The target is an AMIN domain-containing protein from Nocardioides.

Target sequence: MTMLQAATEDRIAIHTVKNPAAGQLVEIGAGNRLDVKFTHGLTSSWEVVTRPVNLVPLAVGRASFSFLAFRTDVPVQELVLRRSSGETRTLRVVTQP

Starting nanobody binder, numbered sequentially along the chain: DVQLVESGGGSVQAGGSLRLSCAASGRTSSIVVLAWFRQAPGKEREFVVAITLSSGTASYADSVKGRFTISVDNAKDTVYLQMNSLKPEDTAVYYCAAFRYSSGDDDGRLYWGLGTQVTVSS

Backbone model:
């Protein structure tokens, strides 16, 4: 294996999931940004209930969330969000190498 | 432009400890996440730990949880990795990484250091 000089800067692709369905499968490349947005219910707020360790939070809003996705040996990561009304959404995240 | 310089690597016997440092310089005010990765010979670079600077929230890979601790200085431009109870499988080049928003743009940028070698002998 030839040792290449590591890049000092990588541009990050953004994958946006708007109004995810319950149990929605989300595929994202490792090193890329995952944005989750909820646009219905103007007065509703959402919170993160379960966060996989490889999804590092970049921003947390009332109804929008950004994560940096890192490589993991866990095949499927469950991201669980809960609306102020009590409704939950589970996203099944697969972080590809 | 962000520059990252790791230090503190070396050789240690299994069960020992090391503390890595990473100094960030340049346009550091927009750094959002500081992180450590590692790469063992013949393997892909793997995530070790990250800290979100605004909240102080740390996210650890399962393989290091309870043994490694990330921290930052008050200026949030130097990140540390305290590595305890080291195992031979922790042997790797450890890389510091920084994520920041680029000026005038929503896109993120991920910056890498050149790495520091950690060797754990059985």
């Amino acid at each position: 294996m030839t040792m290449l000089q590591a890049a000092t800067e990588d541009r990050i692709a953004i994958h946006t999931v708007k109004n995810p369905a319950a149990g929605q499968l989300v595929e994202i490349g490792a090193g890329n940004r995952l944005d989750v947005k909820f646009t219905h219910g103007l007065t509703s707020s959402w919170e993160v209930v379960t966060r996989p360790v490889n999804l590092v939070p970049l921003a947390v809003g009332r109804a929008s969330f950004s994560f940096l996705a890192f490589r993991t040996d866990v095949p499927v990561q469950e991201l669980v969000l809960r609306r102020s009304s009590g409704e939950t959404r589970t996203l099944r995240v697969v972080t590809q190498p | 432009d962000v520059q990252l310089v790791e230090s503190g690597g070396g050789s240690v016997q299994a069960g020992g400890s090391l503390r890595l440092s990473c100094a960030a310089s340049g346009r550091t005010s927009s750094i959002v996440v500081l992180a450590w990765f590692r790469q063992a010979p013949g393997k892909e670079r793997e995530f070790v730990v990250a800290i979100t600077l605004s909240s102080g929230t740390a996210s650890y890979a399962d393989s290091v949880k309870g043994r490694f601790t990330i921290s930052v200085d008050n200026a949030k431009d130097t990140v540390y990795l305290q590595m305890n109870s080291l195992k031979p499988e922790d042997t790797a080049v450890y890389y510091c990484a920084a994520f920041r928003y680029s000026s005038g743009d929503d896109d993120g940028r991920l910056y890498w250091g050149l790495g520091t070698q950690v060797t754990v002998s059985s």

Every structure and every effect on binding described here is a computed estimate, and none has been measured.

How does the A58W replacement alter the binder's interaction with the target?

Prediction: The interaction is enhanced. The binder's Ala58, in CDR2, only grazes the target's Arg51, whereas Trp58 hydrogen bonds to it through the backbone, and the neighbouring Thr57 now rests against the target's Pro57. Since the new bond does not use the indole ring, the larger residue probably helps by settling the loop. A58W is carried forward.

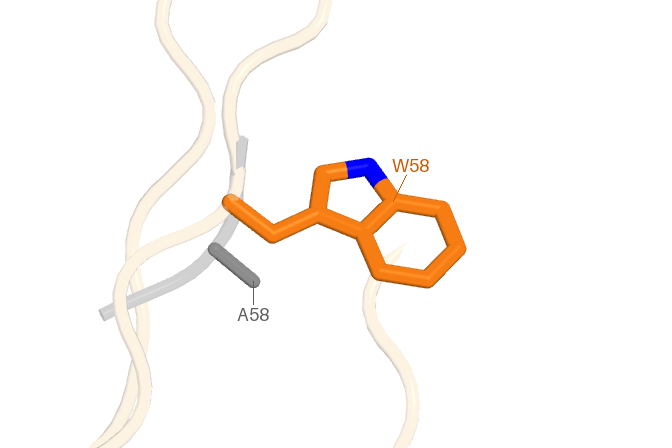
A58W, with the old side chain gray and the new one orange; target residues, blue in the close-ups, are too distant to appear here. The close-ups each come from a single predicted structure, whose polar contacts are dashed; the text follows the consensus of the predictions, so the two can differ.

Would one anticipate the S59D variant to bind less well than the running best?

Prediction: Yes, far weaker binding is anticipated. Ser59 in the binder's CDR2 hydrogen bonds to the target's Arg51, and with aspartate there the complex cannot be placed reliably. A carboxylate might seem a natural partner for arginine, but this spot apparently suits a small, neutral hydroxyl better.

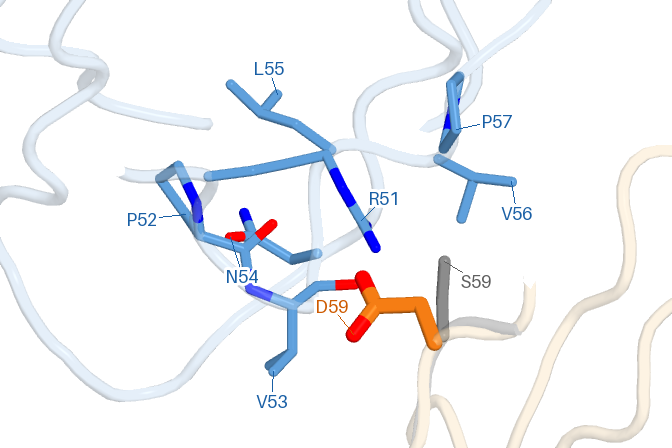
S59D overlaid on the earlier pose, beside target residues Arg51 through Pro57.

Does the D105P variant bind the target more tightly than the running best?

Prediction: Yes, it binds more tightly. The binder's Asp105, in CDR3, gives up a salt bridge with the target's Arg11, and Pro105 makes a backbone hydrogen bond to the target's Arg33. The binder's Asp106 also comes to lie against the target's Ile14, although Val32 loses its packing on the target's Leu58. Proline restricts the backbone and may hold the loop in a useful shape. D105P is kept.

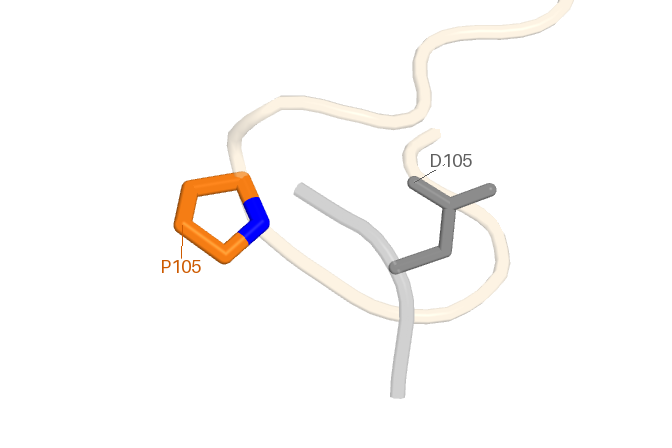
D105P, with the old binder overlaid on the new pose and no target residue near enough to draw.

What does the Y101F replacement do to the interaction?

Prediction: The interaction is greatly diminished. Tyr101 in the binder's CDR3 only brushes the target's Arg33 and Leu58, yet phenylalanine leaves no dependable binding arrangement. The sole difference is a hydroxyl, which presumably matters more than these light contacts reveal.

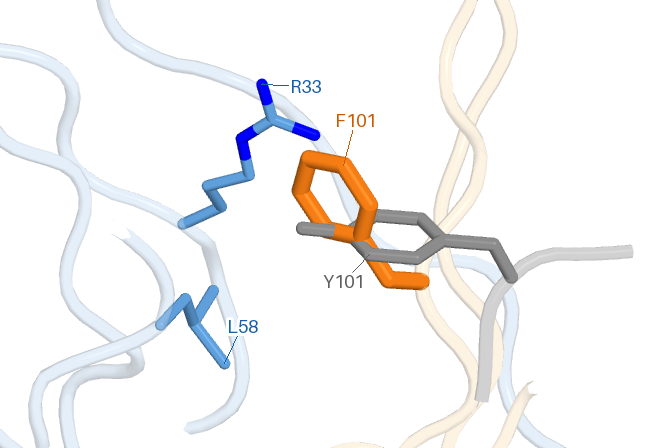
Y101F with the target's Arg33 and Leu58.

Should we expect A50M/G108I to bind less well than the running best?

Prediction: Yes, much weaker binding is expected. The binder's Ala50, in CDR2, sits against the target's Val56, while Gly108, in CDR3, shares a backbone hydrogen bond with the target's Ile12. With both enlarged, no convincing complex emerges. Crowding is plausible at either site, and this trial cannot separate them.

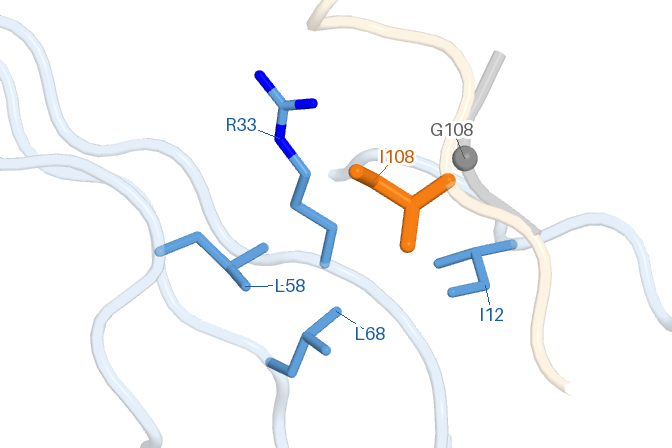
G108I with the target's Ile12, Arg33, Leu58 and Leu68.

Does G104S/R109V bind more tightly than the running best?

Prediction: No, binding is essentially unchanged. In the binder's CDR3, neither glycine nor serine at 104 makes lasting contact. Arg109 lies against the target's Glu9 and Arg11, forming a salt bridge with the former while bringing like charges together at the latter. Val109 keeps the packing and sheds both charge effects, which may roughly cancel, and the binder's Asp106 gains a salt bridge with the target's Arg33. The running best stays.

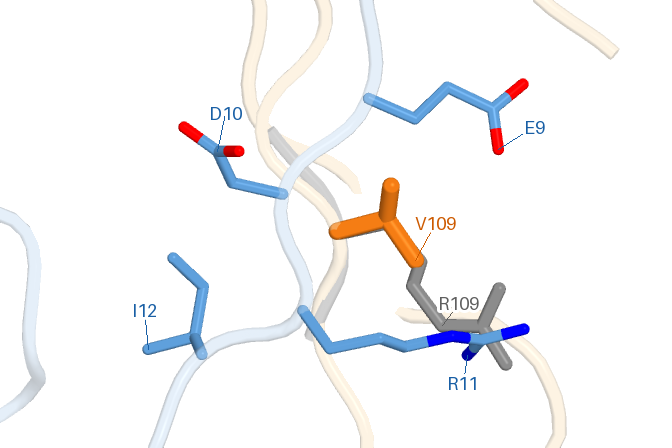
R109V with the target's Glu9, Asp10, Arg11 and Ile12.

How does the F99V replacement alter the interaction?

Prediction: The interaction is sharply diminished. Phe99 in the binder's CDR3 nestles against a hydrophobic patch formed by the target's Ile12, Leu58 and Leu68. With valine, the binder finds no reliable position. Valine is nonpolar too, but is probably too short to span the patch.

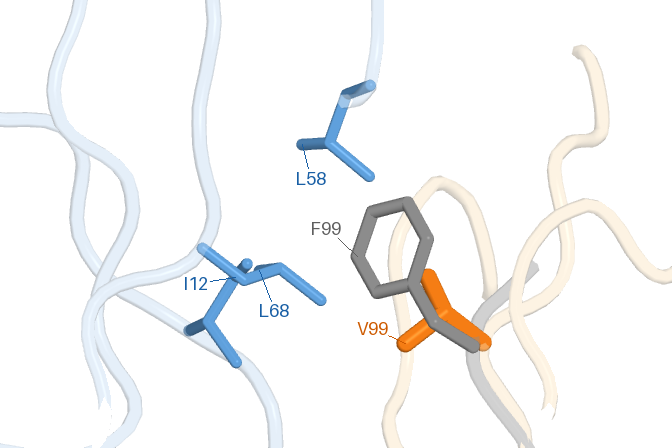
F99V overlaid on the earlier pose, with the target's Ile12, Leu58 and Leu68.

Would one anticipate G108Q/R109V to bind less well than the running best?

Prediction: Yes, weaker binding is anticipated. The binder's Gln108 keeps glycine's backbone bond to the target's Ile12, adds packing on Ile12 and Ile14, and hydrogen bonds to Arg33. However, the binder's Pro105 loses its bond to that arginine and Asp106 leaves the target's Ile14. Val109 gives up the salt bridge and packs only on the target's Glu9. Because R109V was tolerated alongside G104S, suspicion falls on glutamine displacing its loop neighbours.

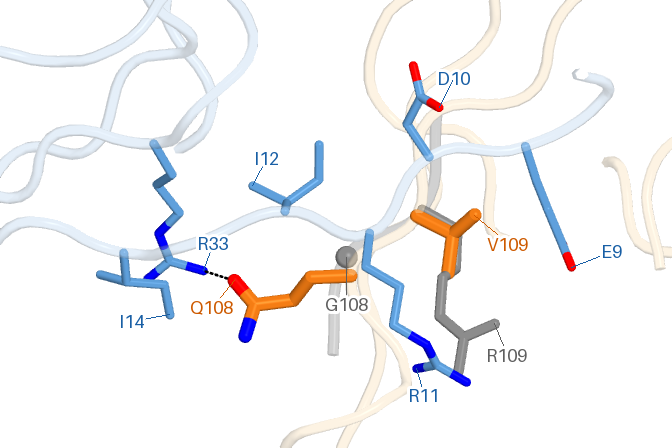
G108Q/R109V with the target's Glu9 through Ile12, Ile14 and Arg33.

Is D107E/Y111W a tighter binder than the running best?

Prediction: No; binding is weaker. Both CDR3 replacements preserve their contacts: Glu107 still forms a salt bridge with the target's Arg11, and Trp111 still lies against the target's Glu9. The binder's Asp106 now approaches the target's Asp35, a possible repulsion, but a similar pairing of the binder's Asp1 with the target's Glu9 disappears. The contacts offer no clear explanation.

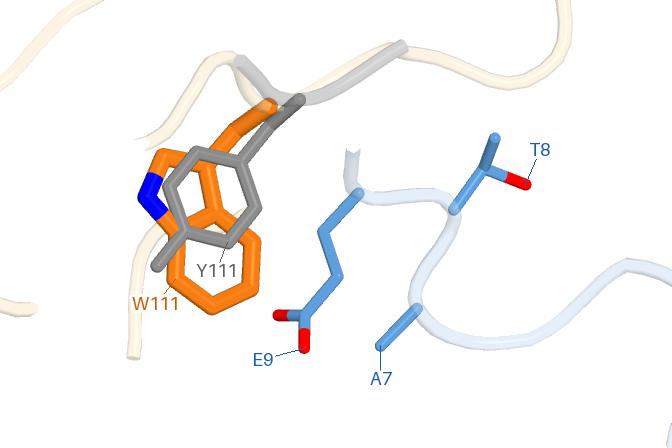
Y111W with the target's Ala7, Thr8 and Glu9.

What effect does V32I/W58L have on the interaction?

Prediction: The interaction is enhanced. Ile32 in the binder's CDR1 skims the target's Leu58 just as valine did, and the binder's new Leu58 retains tryptophan's backbone bond to the target's Arg51. That bond evidently needs no aromatic ring, but the unchanged contacts do not explain the gain. Both replacements enter the running best.

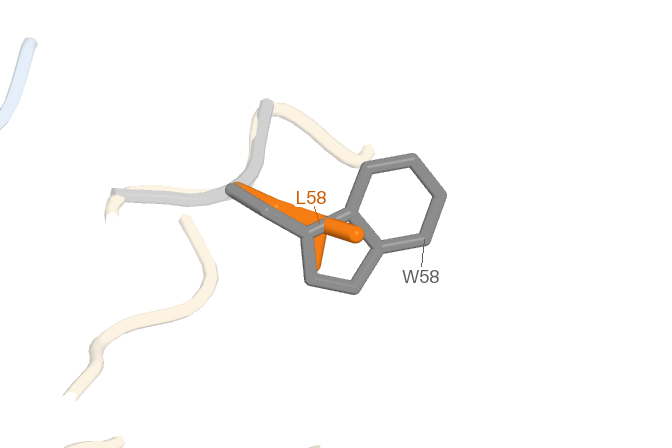
W58L, with no target residue near enough to draw.

Should we expect S59F/R109H to bind less well than the running best?

Prediction: Yes, far weaker binding is expected. The binder's Phe59 trades serine's hydrogen bond with the target's Arg51 for packing on Asn54 and Phe70, while His109 loses arginine's salt bridge and hardly reaches the target's Glu9. The whole binder shifts, taking its Val33 off the target's Val56 and its Thr52 and Thr57 off the target's Pro57. The bulky ring may pry CDR2 away, though histidine could share the blame.

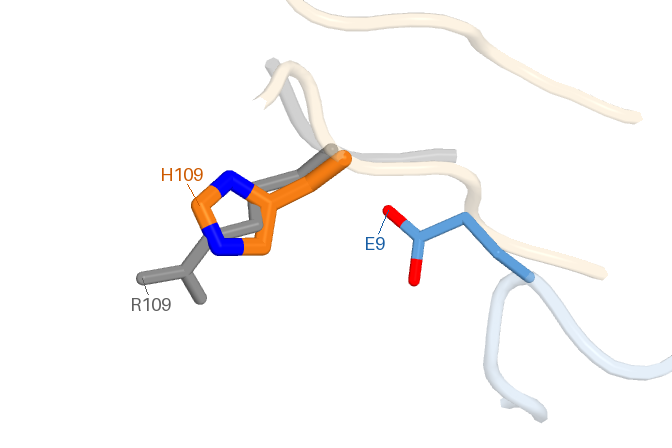
R109H with the target's Glu9, the old binder overlaid on the new pose.

Does V33M/Y101S bind more tightly than the running best?

Prediction: No; binding is much weaker. Val33 in the binder's CDR1 contacts the target's Val56 and Leu68, and methionine extends this to the target's Leu58, with the binder's Ile32 and Thr52 also gaining packing. But Ser101 loses tyrosine's light touch on the target, the binder's Asp106 leaves the target's Ile14, and Gly108 loses its backbone bond to the target's Ile12. Extra hydrophobic contact apparently cannot make up for a loosened CDR3. Losing tyrosine is a likely cause, given Y101F, although methionine is not tested alone.

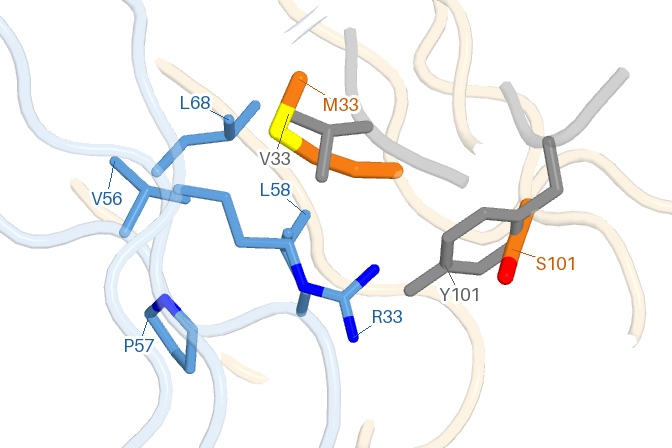
V33M/Y101S with the target's Arg33, Val56, Pro57, Leu58 and Leu68.

How does I32V/Y111Q alter the interaction?

Prediction: It leaves the strength of the interaction about the same. The binder's residue 32 remains at the fringe of the target's Leu58. Gln111 exchanges tyrosine's packing on the target's Glu9 for a hydrogen bond to the backbone of Thr8. The binder's Arg100 also gains a salt bridge with the target's Glu9, and Trp112 settles against the target's Thr8. These contacts seem to make an even trade, and the running best is retained.

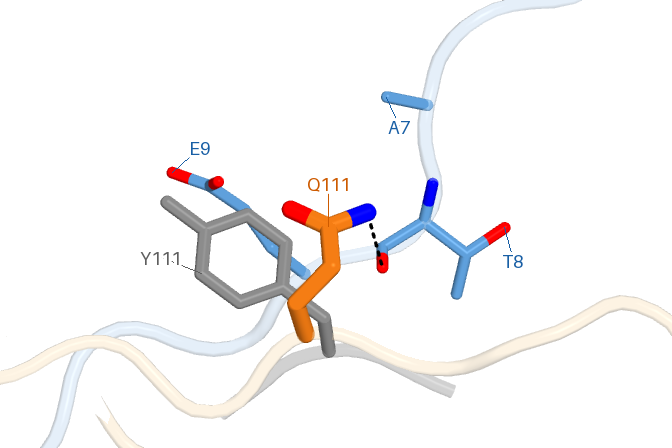
Y111Q with the target's Ala7, Thr8 and Glu9.

Would one anticipate L58A/R109V to bind less well than the running best?

Prediction: Yes, weaker binding is anticipated. Returning the binder's position 58 to alanine removes its backbone bond to the target's Arg51. Val109 again packs on the target's Glu9 and Arg11 without the salt bridge. The result echoes the first trial, suggesting that a larger residue at 58 supports CDR2, though valine may contribute to the loss.

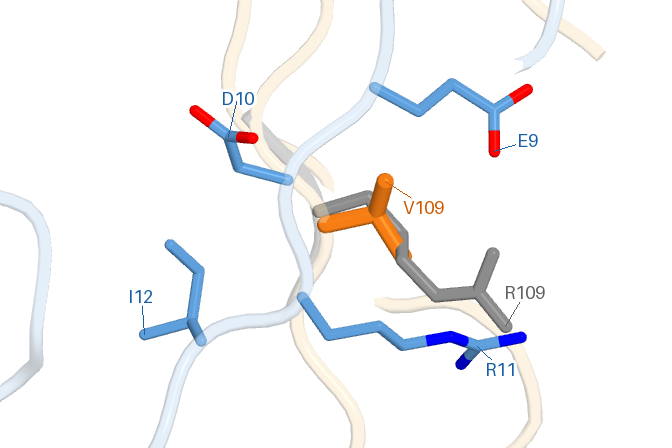
R109V beside the target's Glu9 through Ile12.

Does R100K/S102L bind more tightly than the running best?

Prediction: Yes, it binds more tightly. Neither CDR3 position holds a steady contact with the target, before or after. Elsewhere, the binder's Tyr101 now hydrogen bonds to the target's Arg33, its Trp112 packs on the target's Thr8, and its Asp1 no longer sits near the like-charged target Glu9. The replacements flank Tyr101 and may help orient it, though neither can be credited alone. Both are carried forward.

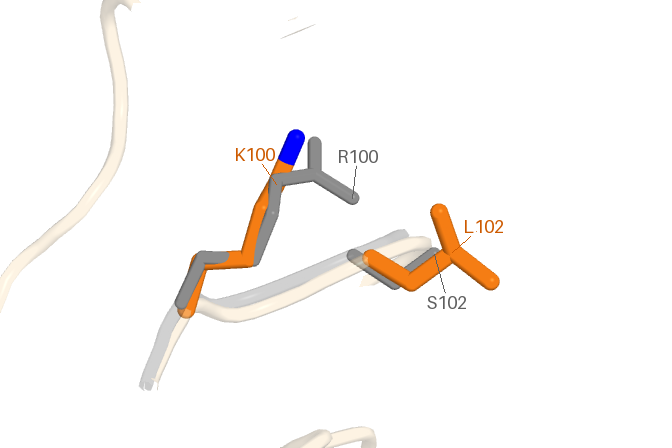
R100K/S102L, with no target residue near enough to draw.

What does the G108R replacement do to the interaction?

Prediction: The interaction is greatly diminished. The binder's Arg108 keeps the backbone bond to the target's Ile12, adds another hydrogen bond there, and packs on Ile12 and Ile14. Yet it brings positive charge near the target's Arg33, and, as with glutamine, the binder's Pro105 and Asp106 lose their holds on the target's Arg33 and Ile14. Every variant with a side chain at 108 fares worse, so crowding is the likely common cause, perhaps compounded here by repulsion.

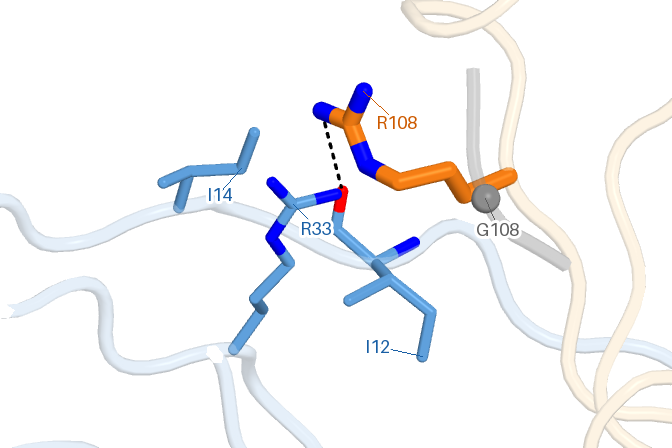
G108R with the target's Ile12, Ile14 and Arg33.

The best design overall carries V32I/A58L/R100K/S102L/D105P. It is predicted to bind far better than the starting nanobody, with a confidently modelled interface.

Final sequence: DVQLVESGGGSVQAGGSLRLSCAASGRTSSIIVLAWFRQAPGKEREFVVAITLSSGTLSYADSVKGRFTISVDNAKDTVYLQMNSLKPEDTAVYYCAAFKYLSGPDDGRLYWGLGTQVTVSS

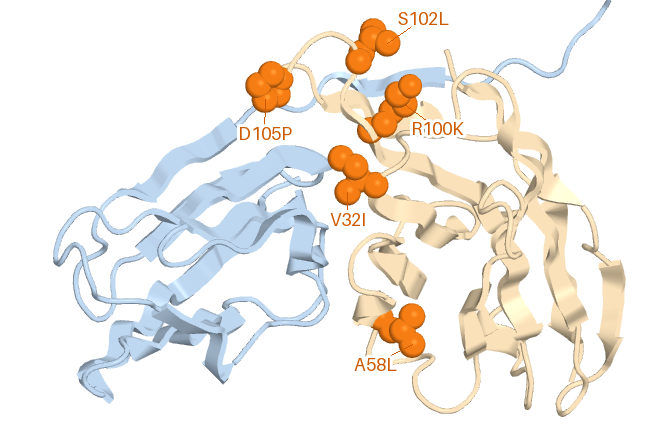
The final complex, with the target pale blue, the binder pale orange and side chains that differ from the start as orange spheres.

What, then, does this target want from a binder? The predictions favor a CDR3 that runs along the target's Thr8 to Ile12, making backbone hydrogen bonds from Gly108, Leu110 and the adjoining framework residue Trp112. In that loop they favor a large aromatic at 99 to cover the target's Ile12, Leu58 and Leu68, tyrosine at 101 and proline at 105 to engage the target's Arg33, and glycine at 108. The binder's Asp107 and Arg109 pair with the target's Arg11 and Glu9, although 109 and 111 appear to allow some variation.

In CDR2, the predictions favor serine at 59 and a residue larger than alanine at 58, both bonding to the target's Arg51. The binder's Val33, Phe37, Phe47 and Ala50 supply nonpolar cover for the target's Val56 and Phe70, and its Glu44 pairs with the target's Arg71, though none of these is tested alone.

The modelled outcomes argue against shrinking the binder's Phe99, removing the hydroxyl of Tyr101, placing an acid or a bulky ring at 59, or adding bulk at 108, where new contacts tend to come at the expense of those the loop already makes.